Engineer: This site on a C-type lectin from Syngnathidae, the seahorse and pipefish family, has a helix exposing greasy side chains beside charged ones, with polar strands and loops nearby. How does a 67-residue minibinder cover the grease without stranding the polar groups?

The target sequence is: MAFTLGSFLLLCGISGALTWNRCPHGWTQLDNRCYIYQSPEMMFLEAEKVCQILGGNLVSIRDTVENAVVFDLIQSGPTAWIGLHNAILDQDFLWTDGSVVKYTAFKAEGPDGLGNCVQFSRLEGFWQDHRCDESAPFVCTKDVKFLGGSGI

The starting binder is: MIKQLMDLLEVSLEDPEALKKFQKELKELEDNNASAEELIDFIRRAKAVASDKYKQVFDQHIDELQQ

Predicted structure:
């Protein structure tokens, strides 16, 4: 008697894996992360709240490849919020999503210390500190969801 | 999705009476295991009274329900 239960599980696993690594419609994918540009202008905390409502955070940028993807997403206006801030302690930059801050792309002069939230300048191609109560468009990120329950 | 929609209502609806009305309806939809079509209809009605800067977020939730 051939036992086919193992064959069924393998086919379901393969099928599920082929469909699990997808961002929702309208999001851009890089590896296992999704990114979306949000054109409405909001203050930093309002923008972070919207990203959380969408299931993510303001974007954290971990390397030059990710920086280039985010740069290309900024469509309107010259700048957009990213998730970097030092609003808790001036000497400590943090990502809103809790990622470790290892990569930065400030101008050569660095942040000028007049703002505690960070925007990515599409015009200059660098990060700049801004006052957190300025309004700007923004970029959200979230992890790609594995649809184990749905995809199987 | 229900928690995200509750949070969206709280930031986007300025009229307290409208907020209470839609929060109550969303809870009822959750309790009754509402279909995706019922949630999309709810989202569209809430969007109609939401502050303009949040309307795009309502549309993004609709798009996710249709995928």
């Amino acid at each position: 008697m051939a036992f086919t239960l193992g064959s069924f599980l393998l086919l379901c696993g393969i099928s599920g894996a082929l469909t699990w690594n997808r961002c929702p419609h309208g999001w851009t994918q890089l590896d296992n992360r999704c990114y979306i540009y949000q054109s409405p202008e909001m203050m930093f905390l309002e923008a972070e709240k919207v990203c959380q409502i969408l299931g993510g955070n303001l974007v954290s940028i971990r390397d030059t490849v990710e920086n280039a993807v985010v740069f290309d997403l900024i469509q309107s206006g010259p700048t957009a919020w990213i998730g970097l801030h030092n609003a808790i302690l001036d000497q400590d930059f943090l990502w809103t999503d809790g990622s470790v801050v290892k990569y930065t792309a400030f101008k050569a002069e660095g942040p000028d210390g007049l703002g505690n939230c960070v925007q990515f300048s599409r015009l200059e191609g660098f990060w700049q500190d801004h006052r957190c109560d300025e309004s700007a468009p923004f970029v959200c990120t979230k992890d790609v969801k594995f649809l184990g329950g749905s995809g199987i | 999705m229900i928690k995200q929609l509750m949070d969206l209502l709280e930031v986007s609806l300025e009229d307290p009476e409208a907020l209470k009305k839609f929060q109550k309806e969303l809870k009822e939809l959750e309790d009754n295991n509402a279909s995706a079509e019922e949630l999309i209809d709810f989202i569209r009605r809430a969007k109609a009274v939401a502050s303009d800067k949040y309307k795009q977020v309502f549309d993004q939730h609709i798009d996710e329900l249709q995928q």

Analyst: It starts with two helices. Its first lies against target K49 and I53, while its fourth runs from target M42 and E46, across V50 and L54, toward the loop carrying H25. Every structure and outcome here is a model's prediction, with nothing measured.

Engineer: Each round edits the best binder so far, the incumbent. Take Q4F in the first helix, with Q56N and E64F in the fourth. Is this variant a weaker or stronger partner for the target?

Analyst: Far weaker, the prediction says. Binder Q4 hydrogen-bonds to the backbone of target I53, Q56 to target Q38, and E64 forms a salt bridge with target K142. Phenylalanine can supply neither kind of link, and asparagine has less reach. The variant has no reliable placement, so the blame cannot be divided.

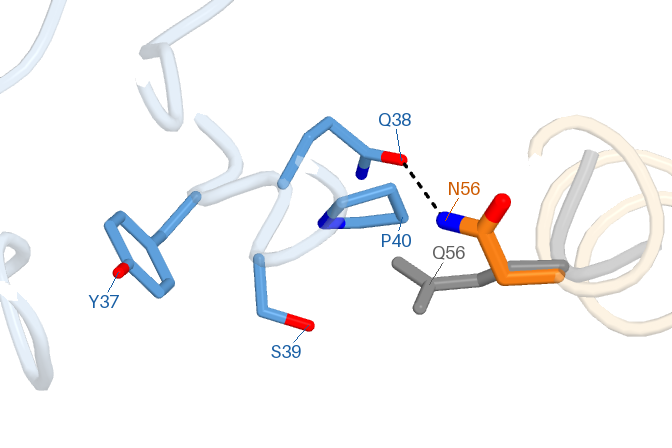
Q56N beside target Q38, S39 and P40, with the old side chain gray, the new one orange and target residues blue. Throughout, dashed lines are the polar contacts of just the one model drawn; only those that persist from model to model count as bonds in the text.

Engineer: Is the variant with L8M in the first helix and Q67A at the tail going to bind worse?

Analyst: Yes, much worse, by prediction. M8 rests on target I53 as leucine does. But Q67 lies against target P24 and H25 and bonds to the H25 backbone, whereas alanine only grazes H25. Binder Q56 and Q60 also lose their bonds to target Q38, so losing the tail's anchor may loosen the neighboring helix.

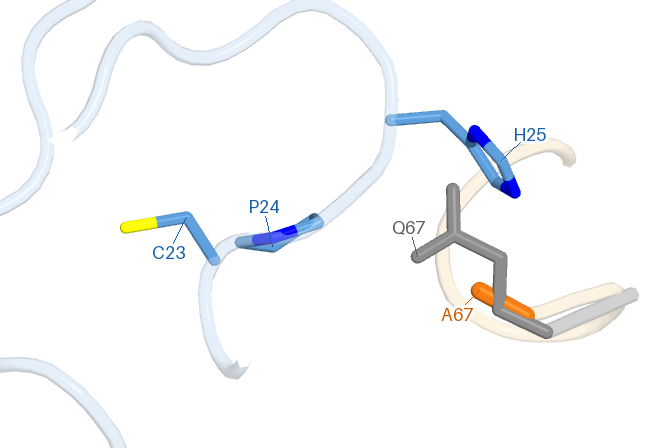
Q67A beside target C23, P24 and H25.

Engineer: Is binding worse or better with V11T in the first helix, plus Q60F and D63Q in the fourth?

Analyst: Far worse, as modelled. T11 keeps valine's contact with target K49 and adds I53, while position 63 still only brushes target H25. F60 touches target I36 and L54 but gives up glutamine's hydrogen bond to Q38. Binder Q4 and D7 lose their packing against target I53, and E64 against P24, suggesting that the new contacts come with a poorer overall fit.

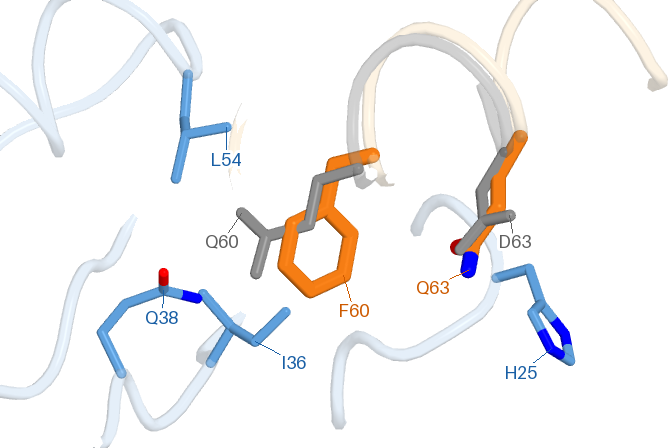
Q60F and D63Q among target H25, I36, Q38 and L54.

Engineer: Tell me what Y54R and H61M, both in the fourth helix, do to affinity.

Analyst: They lower predicted affinity sharply. Binder Y54 covers target M42 and V50, and H61 leans on target I53. With the edits, no trustworthy pose emerges. A flexible, charged arginine is plausibly a poor substitute for a ring on that greasy patch, though the methionine may contribute.

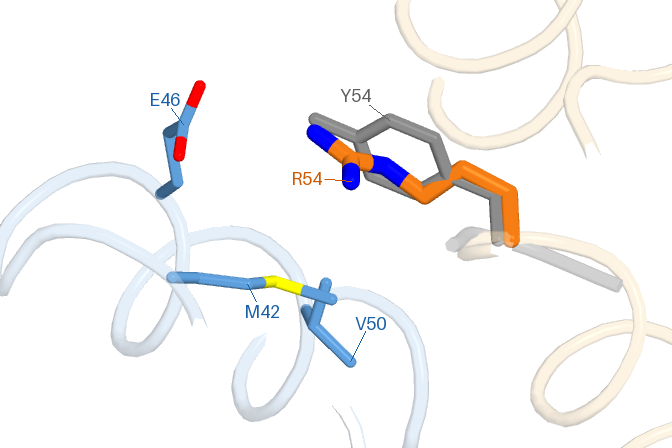
Y54R beside target M42, E46 and V50.

Engineer: Do L8F in the first helix and E64Q in the fourth make a weaker or stronger partner?

Analyst: Weaker, the model suggests. F8 reaches target V50 as well as I53. Q64 trades the salt bridge for hydrogen bonds to target W27, K142 and the L54 backbone. Meanwhile, binder Q4 loses its backbone bond, D7 leaves target I53, and K53 leaves target M42. The bulkier ring may shift the binder, offsetting the gains.

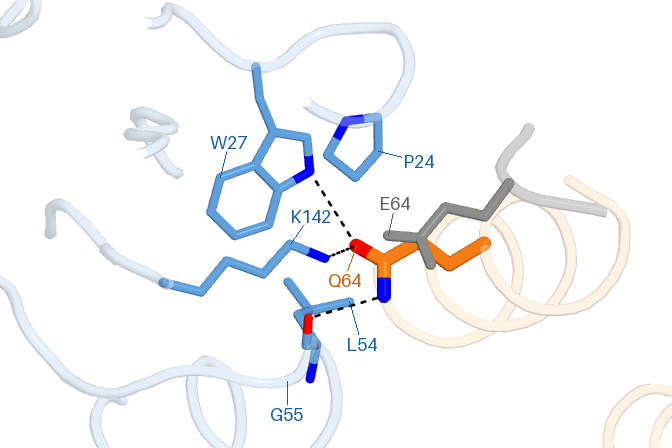
E64Q among target P24, W27, L54, G55 and K142.

Engineer: Will Q56H and Q60N, a turn apart on the fourth helix, bind worse?

Analyst: Yes, they are expected to. H56 preserves the bond to target Q38 and the contact with P40. N60 still touches target L54 but loses its own bond to Q38, presumably because it is shorter. A new bond from binder H61 to the target I53 backbone apparently does not compensate.

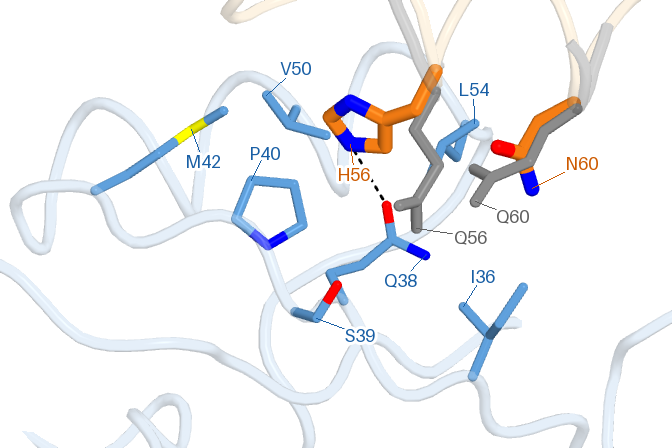
Q56H and Q60N near target Q38, P40 and L54.

Engineer: Is binding worse or better with K53A, Y54N and D63Q, all in the fourth helix?

Analyst: Much worse in the prediction, with no dependable docking. Binder K53 lays its chain on target M42 and pairs its charge with E46, which alanine cannot do. Asparagine removes the neighboring ring too. Stripping the cover from M42 seems a likelier cause than changing the peripheral D63.

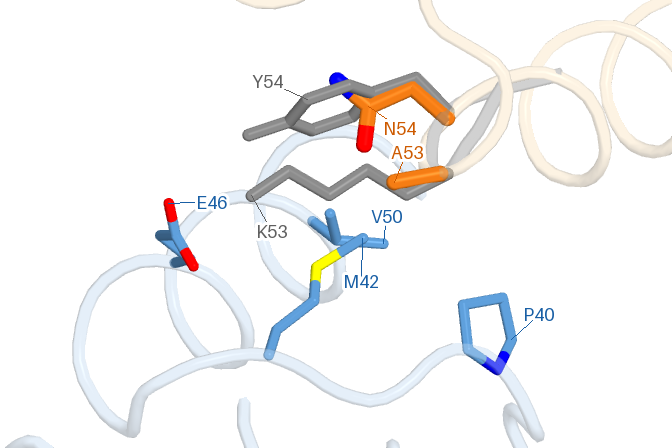
K53A and Y54N laid onto the earlier design's pose, beside target P40, M42, E46 and V50.

Engineer: What happens to affinity with E14S in a loop, D41S in the third helix and H61F in the fourth?

Analyst: Predicted affinity rises, and this becomes the incumbent. Where histidine touches target I53, F61 spans both I53 and L54, and a nonpolar ring suits those aliphatic side chains. Binder V11 also gains target I53, although Q4 loses its packing there, Q56 its bond to Q38, and E64 its contact with P24. Positions 14 and 41 have no lasting target contact before or after. F61 is the natural explanation, but removing two negative charges could matter too.

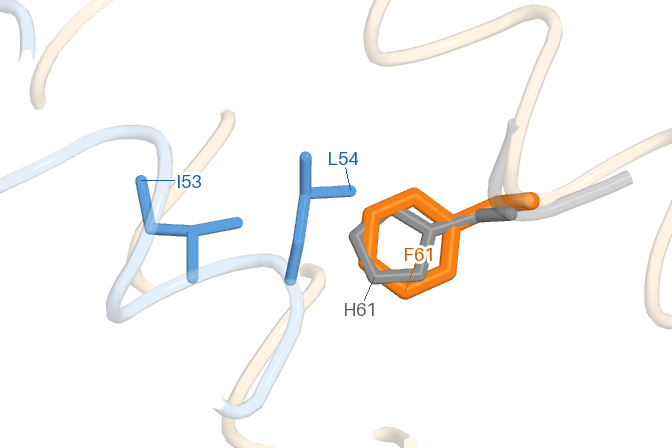
H61F beside target I53 and L54.

Engineer: With those carried forward, do D7E and L8I in the first helix, plus Y54A, give a weaker or stronger partner?

Analyst: A far weaker one, by the model's estimate, and its position is unresolved. Binder D7 and L8 both rest on target I53, and their edits alter length and branching. Alanine is too small to cover target M42 and V50 as Y54 does, which is probably the larger disruption.

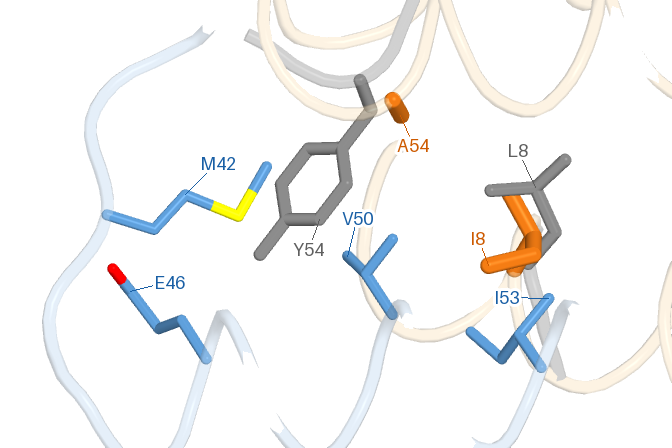
Y54A and L8I laid onto the earlier design's pose, beside target M42, E46, V50 and I53.

Engineer: Is the variant with V57T and E64A, both in the fourth helix, going to bind worse?

Analyst: No, it is predicted to bind better, and it takes over as incumbent. Binder E64 has no steady partner by now, whereas A64 nestles against target I152. F61 reaches I152 too, and D63 bonds to target H25. However, T57 only skims target V50 and L54, which valine presses against, while V11 leaves target I53 and Q60 loses its bond to Q38. Shedding an unpaired charge beside a hydrophobic residue could explain the gain, but neither edit is isolated.

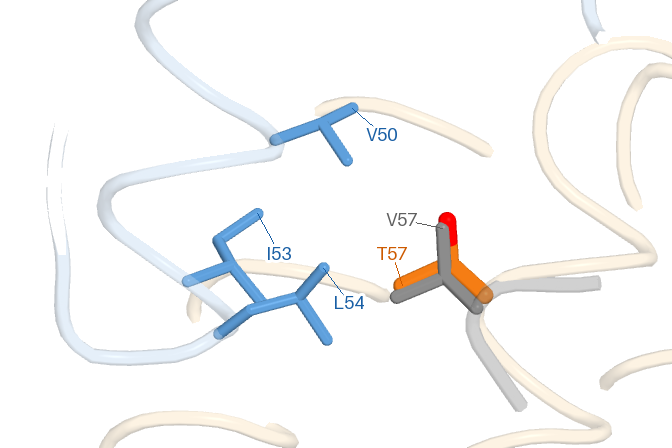
V57T beside target V50, I53 and L54.

Engineer: On that background, is binding worse or better with Y54K and A64H?

Analyst: The forecast is far worse, with no credible arrangement. Lysine replaces the ring over target M42 and V50 with a charged chain, and histidine puts polar bulk where alanine meets target I152. Either could spoil the fit.

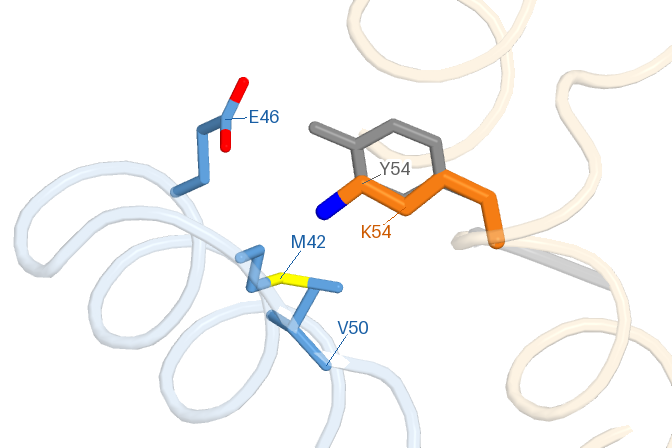
Y54K laid onto the earlier design's pose, beside target M42, E46 and V50.

Engineer: Tell me what L8I and Q56G do to affinity.

Analyst: They cut it steeply, according to the model. I8 still meets target I53. In the incumbent, binder Q56 bonds to target S39 and rests on P40; glycine holds neither and tends to destabilize helices. That may outweigh T57 settling onto target L54 and Q60 regaining Q38.

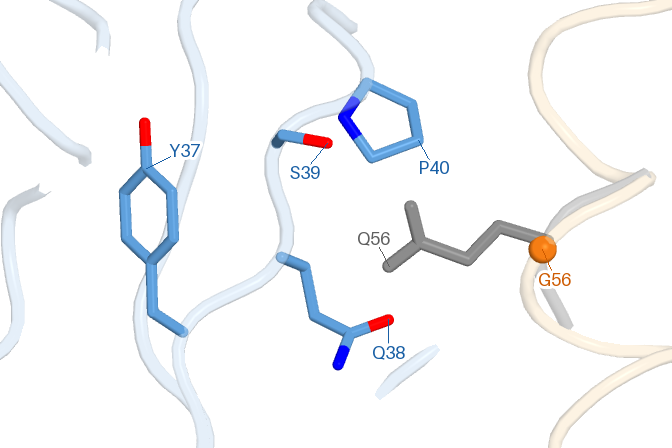
Q56G beside target Y37, Q38, S39 and P40.

Engineer: Is the L8Y and T57E variant a weaker or stronger partner?

Analyst: Far weaker, it appears from the prediction, which cannot settle on a pose. Binder T57 faces target V50, I53 and L54, so glutamate would risk burying a charge among hydrocarbons. Tyrosine may also crowd target I53, where leucine fits.

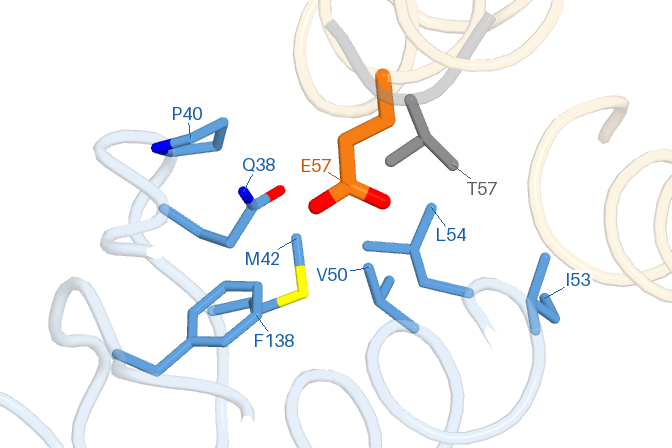
T57E laid onto the earlier design's pose, near target V50, I53 and L54.

Engineer: Will Q56A with T57V, restoring the original valine, bind worse?

Analyst: Yes, worse as computed. V57 regains close contact with target V50 and L54, and Q60 bonds to target Q38. But A56 loses the bond to target S39 and scarcely reaches P40, while A64 leaves target I152. These losses could mask a benefit from valine, so threonine's own value remains uncertain.

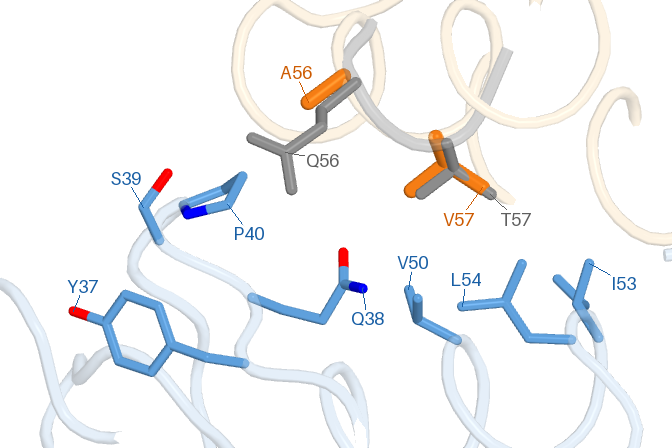
T57V and Q56A near target S39, P40, V50 and L54.

Engineer: Is binding worse or better with K53R and Y54F?

Analyst: Worse, the model predicts. R53 keeps target M42 and the salt bridge to E46, F54 keeps M42 and V50, and both now lie against E46. Binder V11 loses target K49, but the contacts do not clearly explain the decline. The pose does survive with a ring at binder position 54.

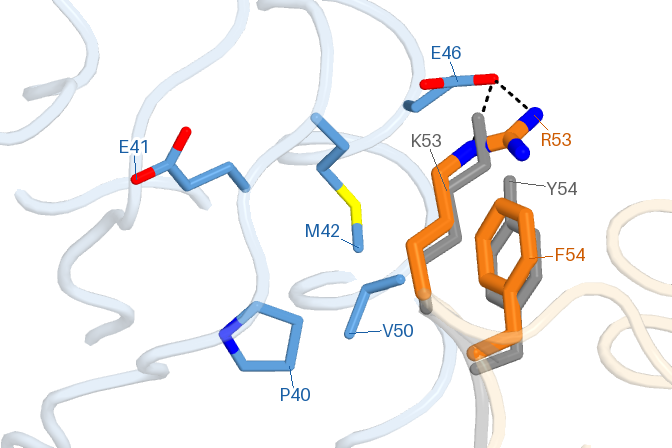
K53R and Y54F near target M42, E46 and V50.

Engineer: What do L8G and Y54Q do to affinity?

Analyst: Expected affinity falls a long way, and no convincing complex forms. Glycine removes the side chain resting on target I53, and glutamine puts a polar amide where tyrosine covers target M42 and V50. Both helices probably lose hydrophobic support.

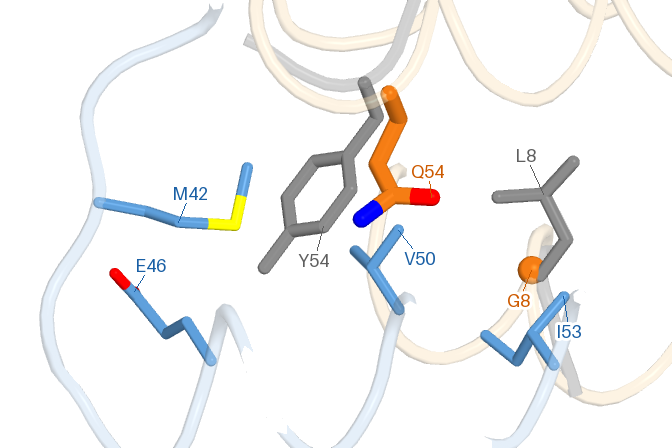
Y54Q and L8G laid onto the earlier design's pose, beside target M42, E46, V50 and I53.

Engineer: Which design comes out best overall?

Analyst: The incumbent carrying E14S, D41S, V57T, H61F and E64A. Its predicted binding is far better than the start's, and its interface is modelled with confidence.

Its sequence is: MIKQLMDLLEVSLSDPEALKKFQKELKELEDNNASAEELISFIRRAKAVASDKYKQTFDQFIDALQQ

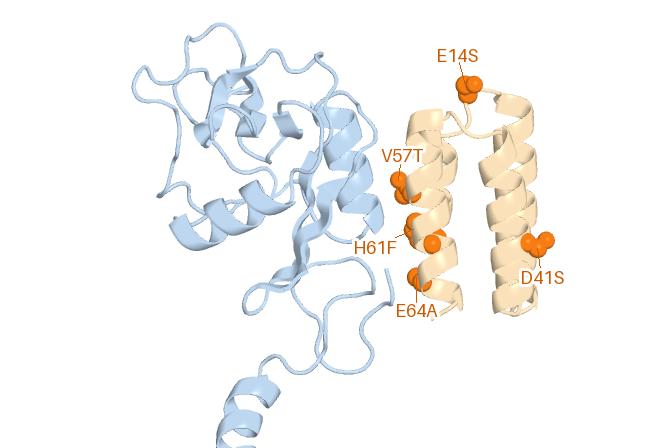
The whole final complex, with the target pale blue, the binder pale orange and side chains that differ from the start as orange spheres.

Engineer: So what does this target want from a binder?

Analyst: The predictions favor hydrophobic cover for its exposed helix, though edits come in groups and individual roles are inferred. That means binder Y54 over target M42 and V50, L8 against target I53, V11 against K49, and F61 bridging I53 and I152. Small, uncharged side chains suit binder positions 57 and 64.

Around that core, they favor polar side chains that reach a partner: binder K53 to target E46, Q56 to S39, Q4 to the I53 backbone, and D63 and Q67 to H25, with Q60 lying on target L54.

They argue against losing the ring at binder position 54, since every such variant loses its reliable pose, and against replacing L8, shortening Q56 or Q67, or putting a charge at position 57. Extra contacts alone are a poor guide, because several variants gain them and still fall in predicted binding.